The target is a bacterial cupin type-2 domain-containing protein.

Target sequence: MNKQNLFHNIPGSLPAELLQTLAGNAQVRIERIVSRGHSSPEDFWYDQEQHEFVLLVQGEAELEFQNPAERLRLLAGDWLVIPARRRHRVVRTDMHQDTVWLAVFY

Starting binder sequence: NREIRRLIREIQRLLQEIQDYLAERGQYLRRFPDPDPEVPGDENFEDLYEFYKQQYENLRNRFGNDRQILRILERIERILNRLLREIRRLQ

Predicted starting complex, target first:
């Protein structure tokens, strides 16, 4: 068995959020996401076909949702399920350390 | 140095092609790529290579069975290989 660590193999330069698939099958995808102050452009909204369980492992972020409108601040240890087709965006991420997320799409 | 920047910009353009292709089909990549990425001016080229290599690997893992995406990924792979060679020549 080969153990891995969510905080390893993060490049020194992140022009955009870094996505890494960790595991999955035809129905489920597990990803590490690394943000370094990245945020969504004002008019950009994610509209995903799958549910997303998302856990913030390190750092801080703020998400914004539509219909109904909502903003949520996330700190390390916080998680939520974003329902399929629930429009959302990343308002901001931690400016002082990497934000490391674990996401499960199902 | 100019060749390295050119290769990075080409990778960025090809990544945008993948996103445009997926968006046309009502599919979106979660957080990938940021709209309007720039080639960093003073970034360490080895770190940039590693970033784009990991993005390529993720897309290949996720979309390796899509014929159109695979064709674009094969172009990215060739550019990544050339990019690595050019970076090594500067050292």
């Amino acid at each position: 068995m080969n153990k891995q660590n969510l905080f390893h193999n993060i490049p020194g330069s992140l022009p955009a959020e870094l996505l890494q698939t960790l595991a999955g099958n035809a129905q489920v995808r597990i990803e590490r996401i690394v943000s370094r102050g990245h945020s969504s452009p004002e008019d950009f909204w994610y509209d995903q076909e799958q549910h997303e369980f998302v856990l913030l492992v390190q750092g801080e972020a703020e998400l914004e949702f539509q219909n109904p409108a909502e903003r949520l601040r996330l700190l390390a240890g916080d998680w939520l399920v974003i329902p399929a087709r629930r429009r959302h965006r990343v308002v901001r991420t931690d400016m002082h350390q990497d934000t490391v997320w674990l996401a499960v799409f199902y | 140095n100019r060749e390295i920047r050119r290769l990075i910009r080409e990778i960025q353009r090809l990544l945008q092609e993948i996103q445009d292709y997926l968006a046309e089909r009502g599919q979106y990549l979660r957080r990938f790529p940021d709209p309007d990425p720039e080639v960093p001016g003073d970034e360490n080229f080895e770190d940039l290579y590693e970033f784009y290599k990991q993005q390529y690997e993720n897309l290949r893992n996720r979309f390796g069975n899509d014929r159109q995406i695979l064709r674009i990924l094969e172009r990215i792979e060739r550019i990544l290989n050339r990019l690595l060679r050019e970076i090594r020549r500067l050292q």

All structures and mutation effects described here come from computer prediction, not measurement.

## Candidate 1: position 58

Each candidate is compared with its parent, the best design so far, which here is the starting binder. Its N58, in helix 2, lies against target L19 and Q20 and hydrogen-bonds to T21. What does N to Y at position 58 do?

Computed binding goes up, and this candidate becomes the parent. Tyrosine keeps target L19 and Q20 and exchanges the T21 bonds for packing and a hydrogen bond with E31. The ring probably covers this strand surface better.

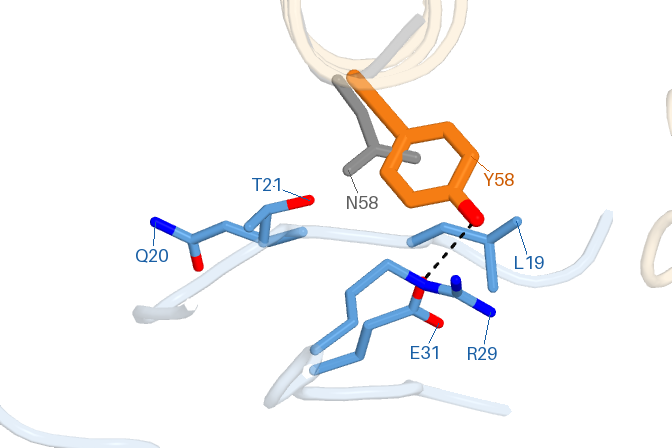
N to Y at position 58, with the old side chain gray, the new one orange, and target L19, Q20, T21, R29 and E31 blue. Only one of the repeated predictions is pictured each time, with dashes for its possible hydrogen bonds; the text counts only contacts that most of the models share.

## Candidate 2: positions 30 and 51

Binder loop residue R30 forms a salt bridge with target E17 and touches L19, I33 and Y46. In helix 2, binder F51 rests on target P11, L14, P15, A16 and L18. What follows from R to P at position 30 with F to Y at position 51?

The ranking hardly moves, so the parent stays. Proline retains only target L19, while tyrosine keeps the ring's contacts and adds hydrogen bonds to the backbone of A16 and E17. The mutations may offset each other, or both may matter little.

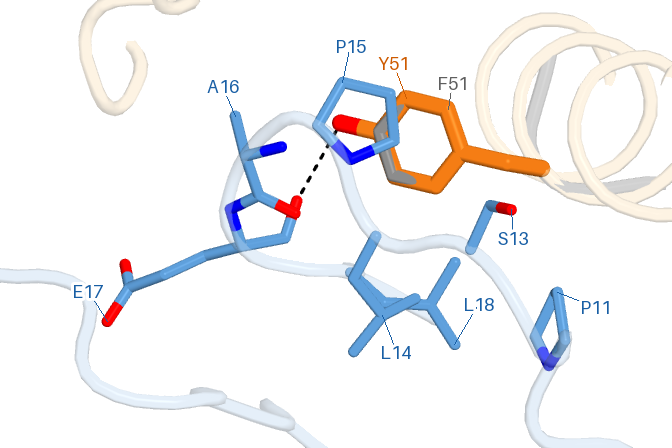
F to Y at position 51, beside target P11, L14, P15, A16, E17 and L18.

## Candidate 3: position 47

Binder D47, in helix 2, sits against target G12 and S13. How does D to L at position 47 fare?

It ranks far lower and is dropped. Leucine touches target G12 but loses S13. A short polar side chain may suit this loop better than a hydrophobic one, though that one lost contact hardly explains so large a fall.

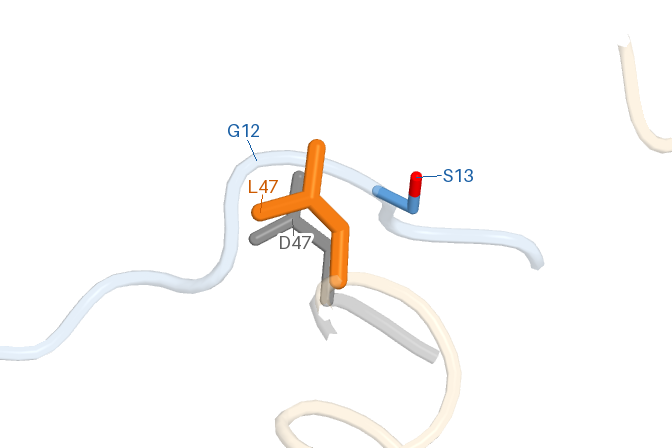
D to L at position 47, beside target G12 and S13.

## Candidate 4: position 30

What happens with R to P at position 30 alone, replacing the arginine that pairs with target E17 and touches L19, I33 and Y46?

The predicted effect is neutral, and the parent is kept. Again only the target L19 contact survives. The salt bridge therefore seems dispensable, which suggests that the tyrosine in candidate 2 has little loss to offset.

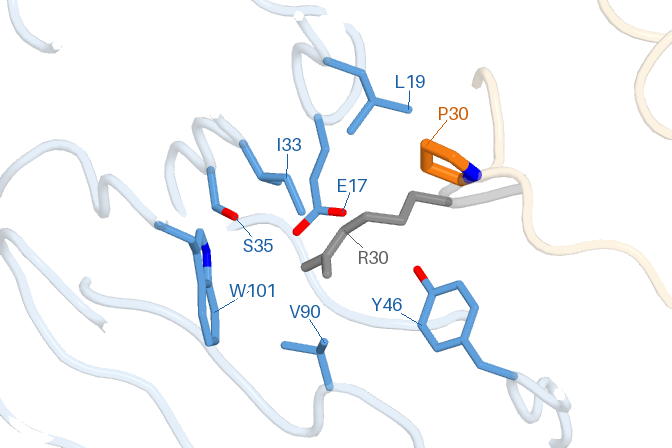
R to P at position 30, with target E17, L19, I33 and Y46.

## Candidate 5: position 29

Binder loop residue L29 only grazes target F44 and Y46. Does L to A at position 29 matter?

Computed binding holds level, leaving the parent in place. Alanine makes no lasting target contact, so leucine's glancing touch probably contributes little.

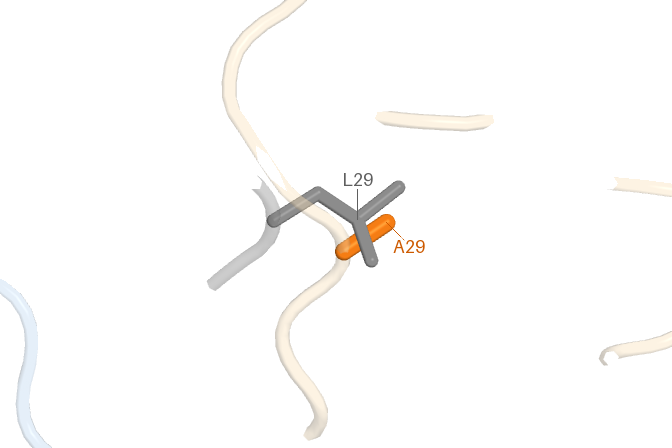
L to A at position 29, with no target residue near enough to draw.

## Candidate 6: positions 29 and 50

Binder L29 brushes target F44 and Y46, and binder E50, in helix 2, leans on target P11. What about L to K at position 29 with E to R at position 50?

The calculation has no clear preference, and neither mutation is kept. Lysine lightly touches target D47, and arginine still meets P11. Elsewhere, binder R31 and F32 gain backbone hydrogen bonds to target Y46. Position 50 appears to accept either charge, perhaps because both side chains offer carbon atoms to the proline.

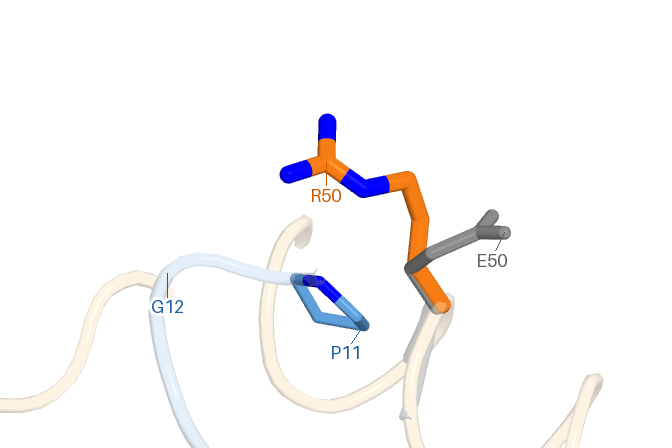
E to R at position 50, beside target P11 and G12.

## Candidate 7: position 30

Binder R30 offers a charge to target E17 and a long chain to L19, I33 and Y46. Where does the hydrophobic mutation R to L at position 30 rank?

It ranks alongside the parent, which stays. Leucine merely skims target L19, further evidence that arginine's contacts add little in this parent.

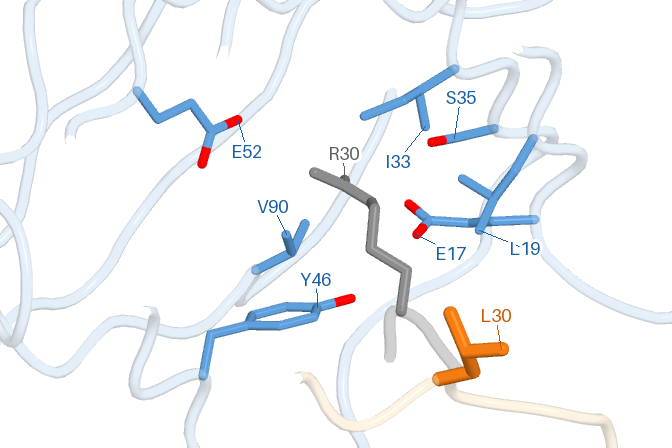
R to L at position 30, with target E17, L19, I33 and Y46.

## Candidate 8: position 58

Binder Y58 covers target L19, Q20 and E31 and hydrogen-bonds to that glutamate. What is the effect of Y to K at position 58?

Computed binding goes down sharply, and the mutation is discarded. The binder can no longer be placed reliably, so its contacts are unknown. Lysine could in principle pair with target E31, but a flexible charged chain seems a poor substitute for the ring.

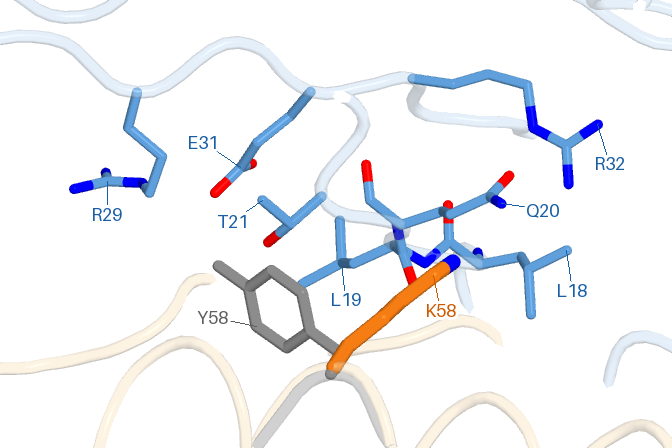
Y to K at position 58, overlaid on the parent's pose, with target L19, Q20, T21, R29 and E31.

## Candidate 9: positions 31 and 41

In the binder's loop, R31 touches target P41, while binder G41 has no stable target partner. How does the calculation treat R to G at position 31 with G to E at position 41?

It favors the pair, and both pass into the new parent. Glycine lightly meets target A16, E17 and L19, glutamate finds no regular partner, and binder R30 now reaches target W101. A more flexible loop may settle better, but neither mutation can be credited alone.

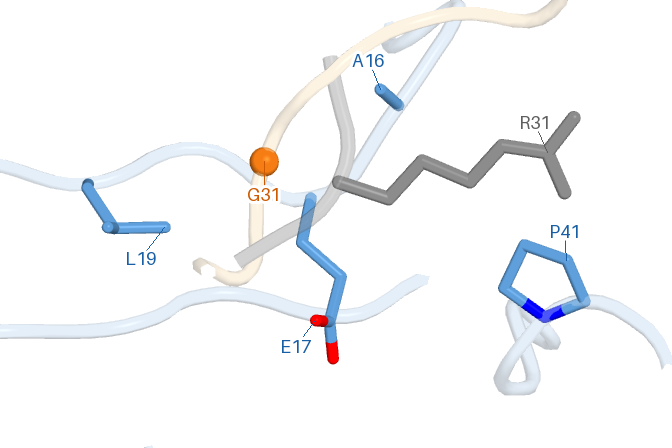
R to G at position 31, with target A16, E17, L19 and P41.

## Candidate 10: positions 29 and 52

Binder L29 now just brushes target Y46, while binder Y52, in helix 2, rests on target P15. What comes of L to G at position 29 with Y to K at position 52?

The predicted effect is negative, so the parent remains. Glycine grazes target Y46 and Q48, lysine leaves P15, and binder L48 loses target S13. Since alanine is tolerated at 29, the lost ring is a plausible cause, although glycine could also loosen the loop.

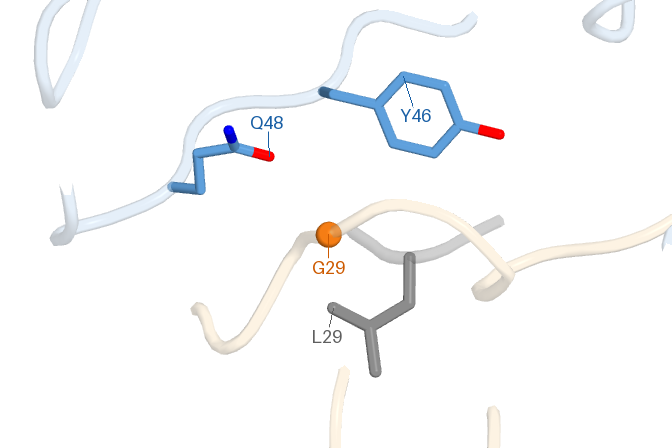
L to G at position 29, near target Y46 and Q48.

## Candidate 11: positions 30 and 47

Binder R30 pairs with target E17 and touches I33, Y46 and W101, while binder D47 meets target G12 and S13. How do R to Y at position 30 and D to P at position 47 fare together?

The calculation strongly disfavors them, and both are dropped. No trustworthy arrangement of the complex emerges. Earlier replacements are tolerated at 30 but not at 47, so suspicion falls on the proline, which may also disturb helix 2. The tyrosine cannot be ruled out.

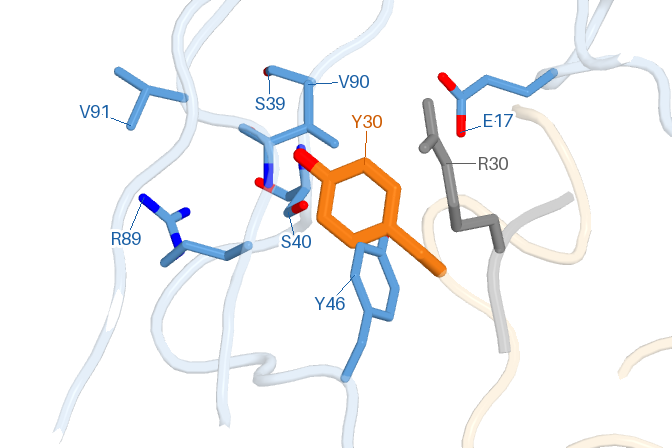
R to Y at position 30, overlaid on the parent's pose, with target E17, Y46 and V90.

## Candidate 12: positions 37 and 54

Binder loop residue P37 has no persistent target contact. Binder Q54, in helix 2, touches target P11 and L18 and hydrogen-bonds to the backbone of N9. What do P to Y at position 37 and Q to M at position 54 bring?

The candidate ranks higher and takes over as parent. Tyrosine reaches target P15, and methionine keeps P11 and L18 without the hydrogen bond. Farther away, binder Q19 meets target F44, and the backbones of binder G26 and Y28 bond to target R85 and D47, respectively. Better nonpolar packing and a shifted loop may both help, though each mutation's share is unknown.

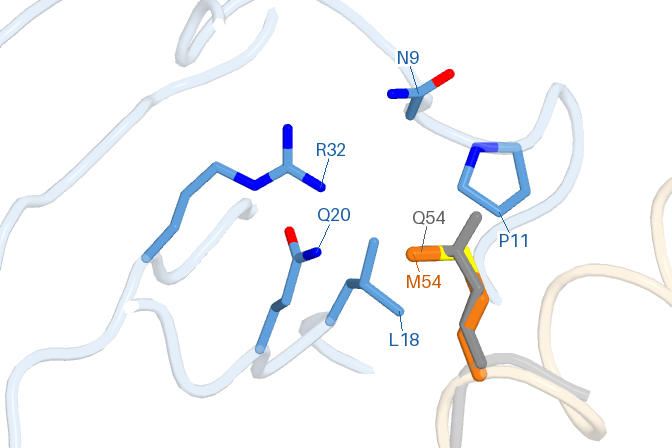
Q to M at position 54, with target N9, P11 and L18.

## Candidate 13: positions 28 and 51

Binder loop residue Y28 lies on target F44, Y46 and D47, bonding backbone to backbone with the last. Binder F51 still covers target P11, L14, P15, A16 and L18. What happens with Y to R at position 28 and F to Y at position 51?

Computed binding is essentially unchanged, and the parent stands. Arginine preserves those contacts and bonds to the backbone of target W45, but approaches the like-charged R87. Tyrosine loses target A16. Position 28 may be tolerant because its backbone bond needs no particular side chain.

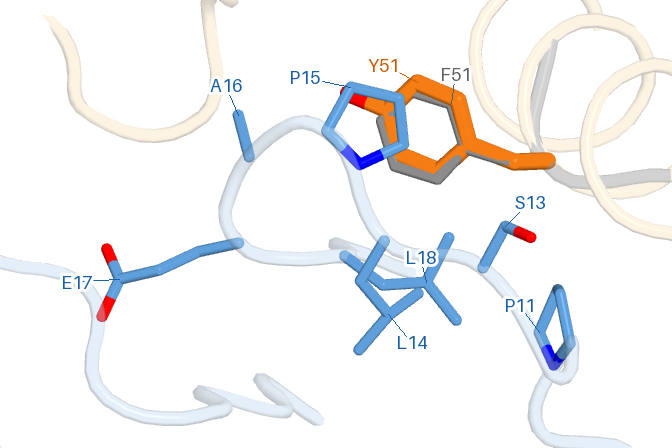
F to Y at position 51, with target P11, L14, P15, A16 and L18.

## Candidate 14: positions 44 and 58

Binder loop residue N44 skims target S13, and binder Y58 engages target L19, Q20 and E31. Where does N to D at position 44 with Y to H at position 58 land?

It ranks about even and is not adopted. Aspartate skims target S13 as before. Histidine lies against target L19 and E31 and hydrogen-bonds to T21, suggesting that another polar aromatic ring can do tyrosine's job.

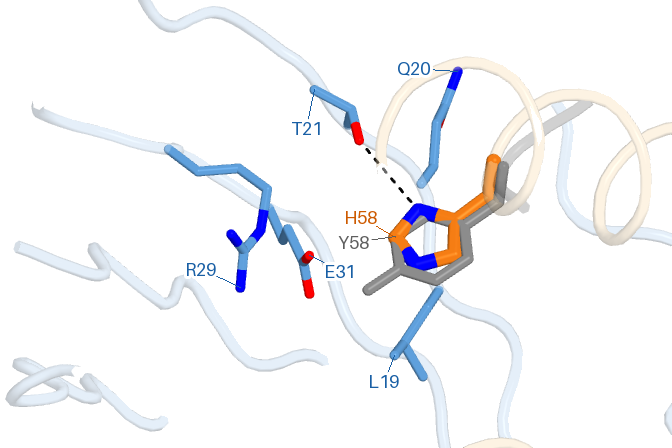
Y to H at position 58, beside target L19, Q20, T21 and E31.

## Candidate 15: positions 37 and 51

Binder Y37 and F51 both touch target P15, with F51 also spanning P11, L14, A16 and L18. What results from Y to F at position 37 and F to W at position 51?

The predicted effect is negligible, so the parent carries on. Both rings keep their partners, and tryptophan adds a hydrogen bond to the backbone of target A16. Aromatic packing seems to matter more here than the exact ring.

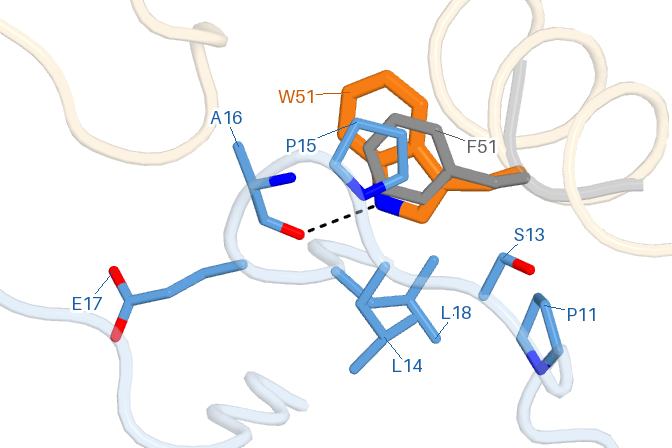
F to W at position 51, against target P11, L14, P15, A16 and L18.

## Candidate 16: positions 26 and 58

Binder loop residue G26 bonds through its backbone to target R85, while binder Y58 sits on target L19, Q20 and E31. How does G to N at position 26 combine with Y to H at position 58?

The pair is neither favored nor disfavored, and the parent is retained. Asparagine keeps the backbone bond, and histidine again touches target L19 and E31 and bonds to T21. Both probably preserve what matters at their sites.

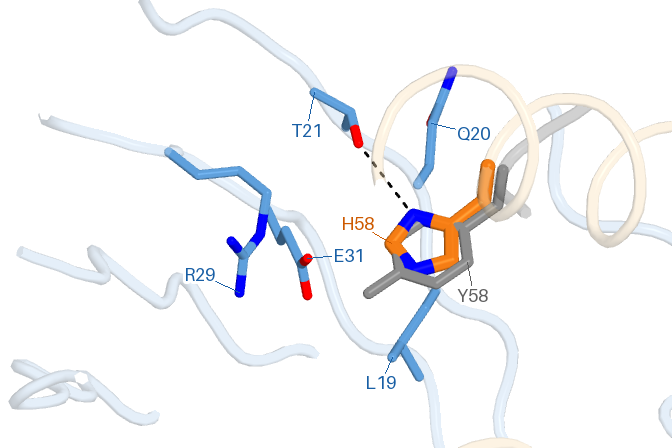
Y to H at position 58, with target L19, Q20, T21, R29 and E31.

## What this target wants

Candidate 12 is the best overall and ranks far higher than the start. It carries five mutations: R to G at position 31, P to Y at 37, G to E at 41, Q to M at 54 and N to Y at 58.

Final binder sequence: NREIRRLIREIQRLLQEIQDYLAERGQYLRGFPDPDYEVPEDENFEDLYEFYKMQYEYLRNRFGNDRQILRILERIERILNRLLREIRRLQ

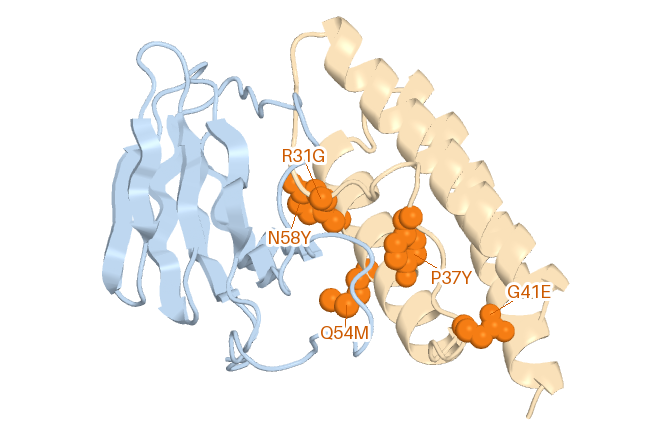
The final complex, with the target pale blue, the binder pale orange and side chains that differ from the start as orange spheres.

The predictions favor a helix 2 that covers the target from P11 to T21. Binder position 58 does best with a polar aromatic ring, tyrosine or apparently histidine, against target L19 and E31. Aspartate is preferred at binder position 47, beside target G12 and S13. The nonpolar patch around target P11, P15 and L18 accepts F, Y or W at binder position 51. It also seems to suit rings at 37 and 52 and methionine at 54, although that evidence comes from paired mutations.

The binder's loop adds backbone hydrogen bonds from positions 26 and 28 and tolerates several side chains at 29 and 30, while G31 and E41 are favored as a pair. An extra hydrogen bond or salt bridge does not reliably raise computed binding. The predictions argue against lysine at 58 and leucine at 47 and, less certainly, against proline at 47 or giving up the ring at 52.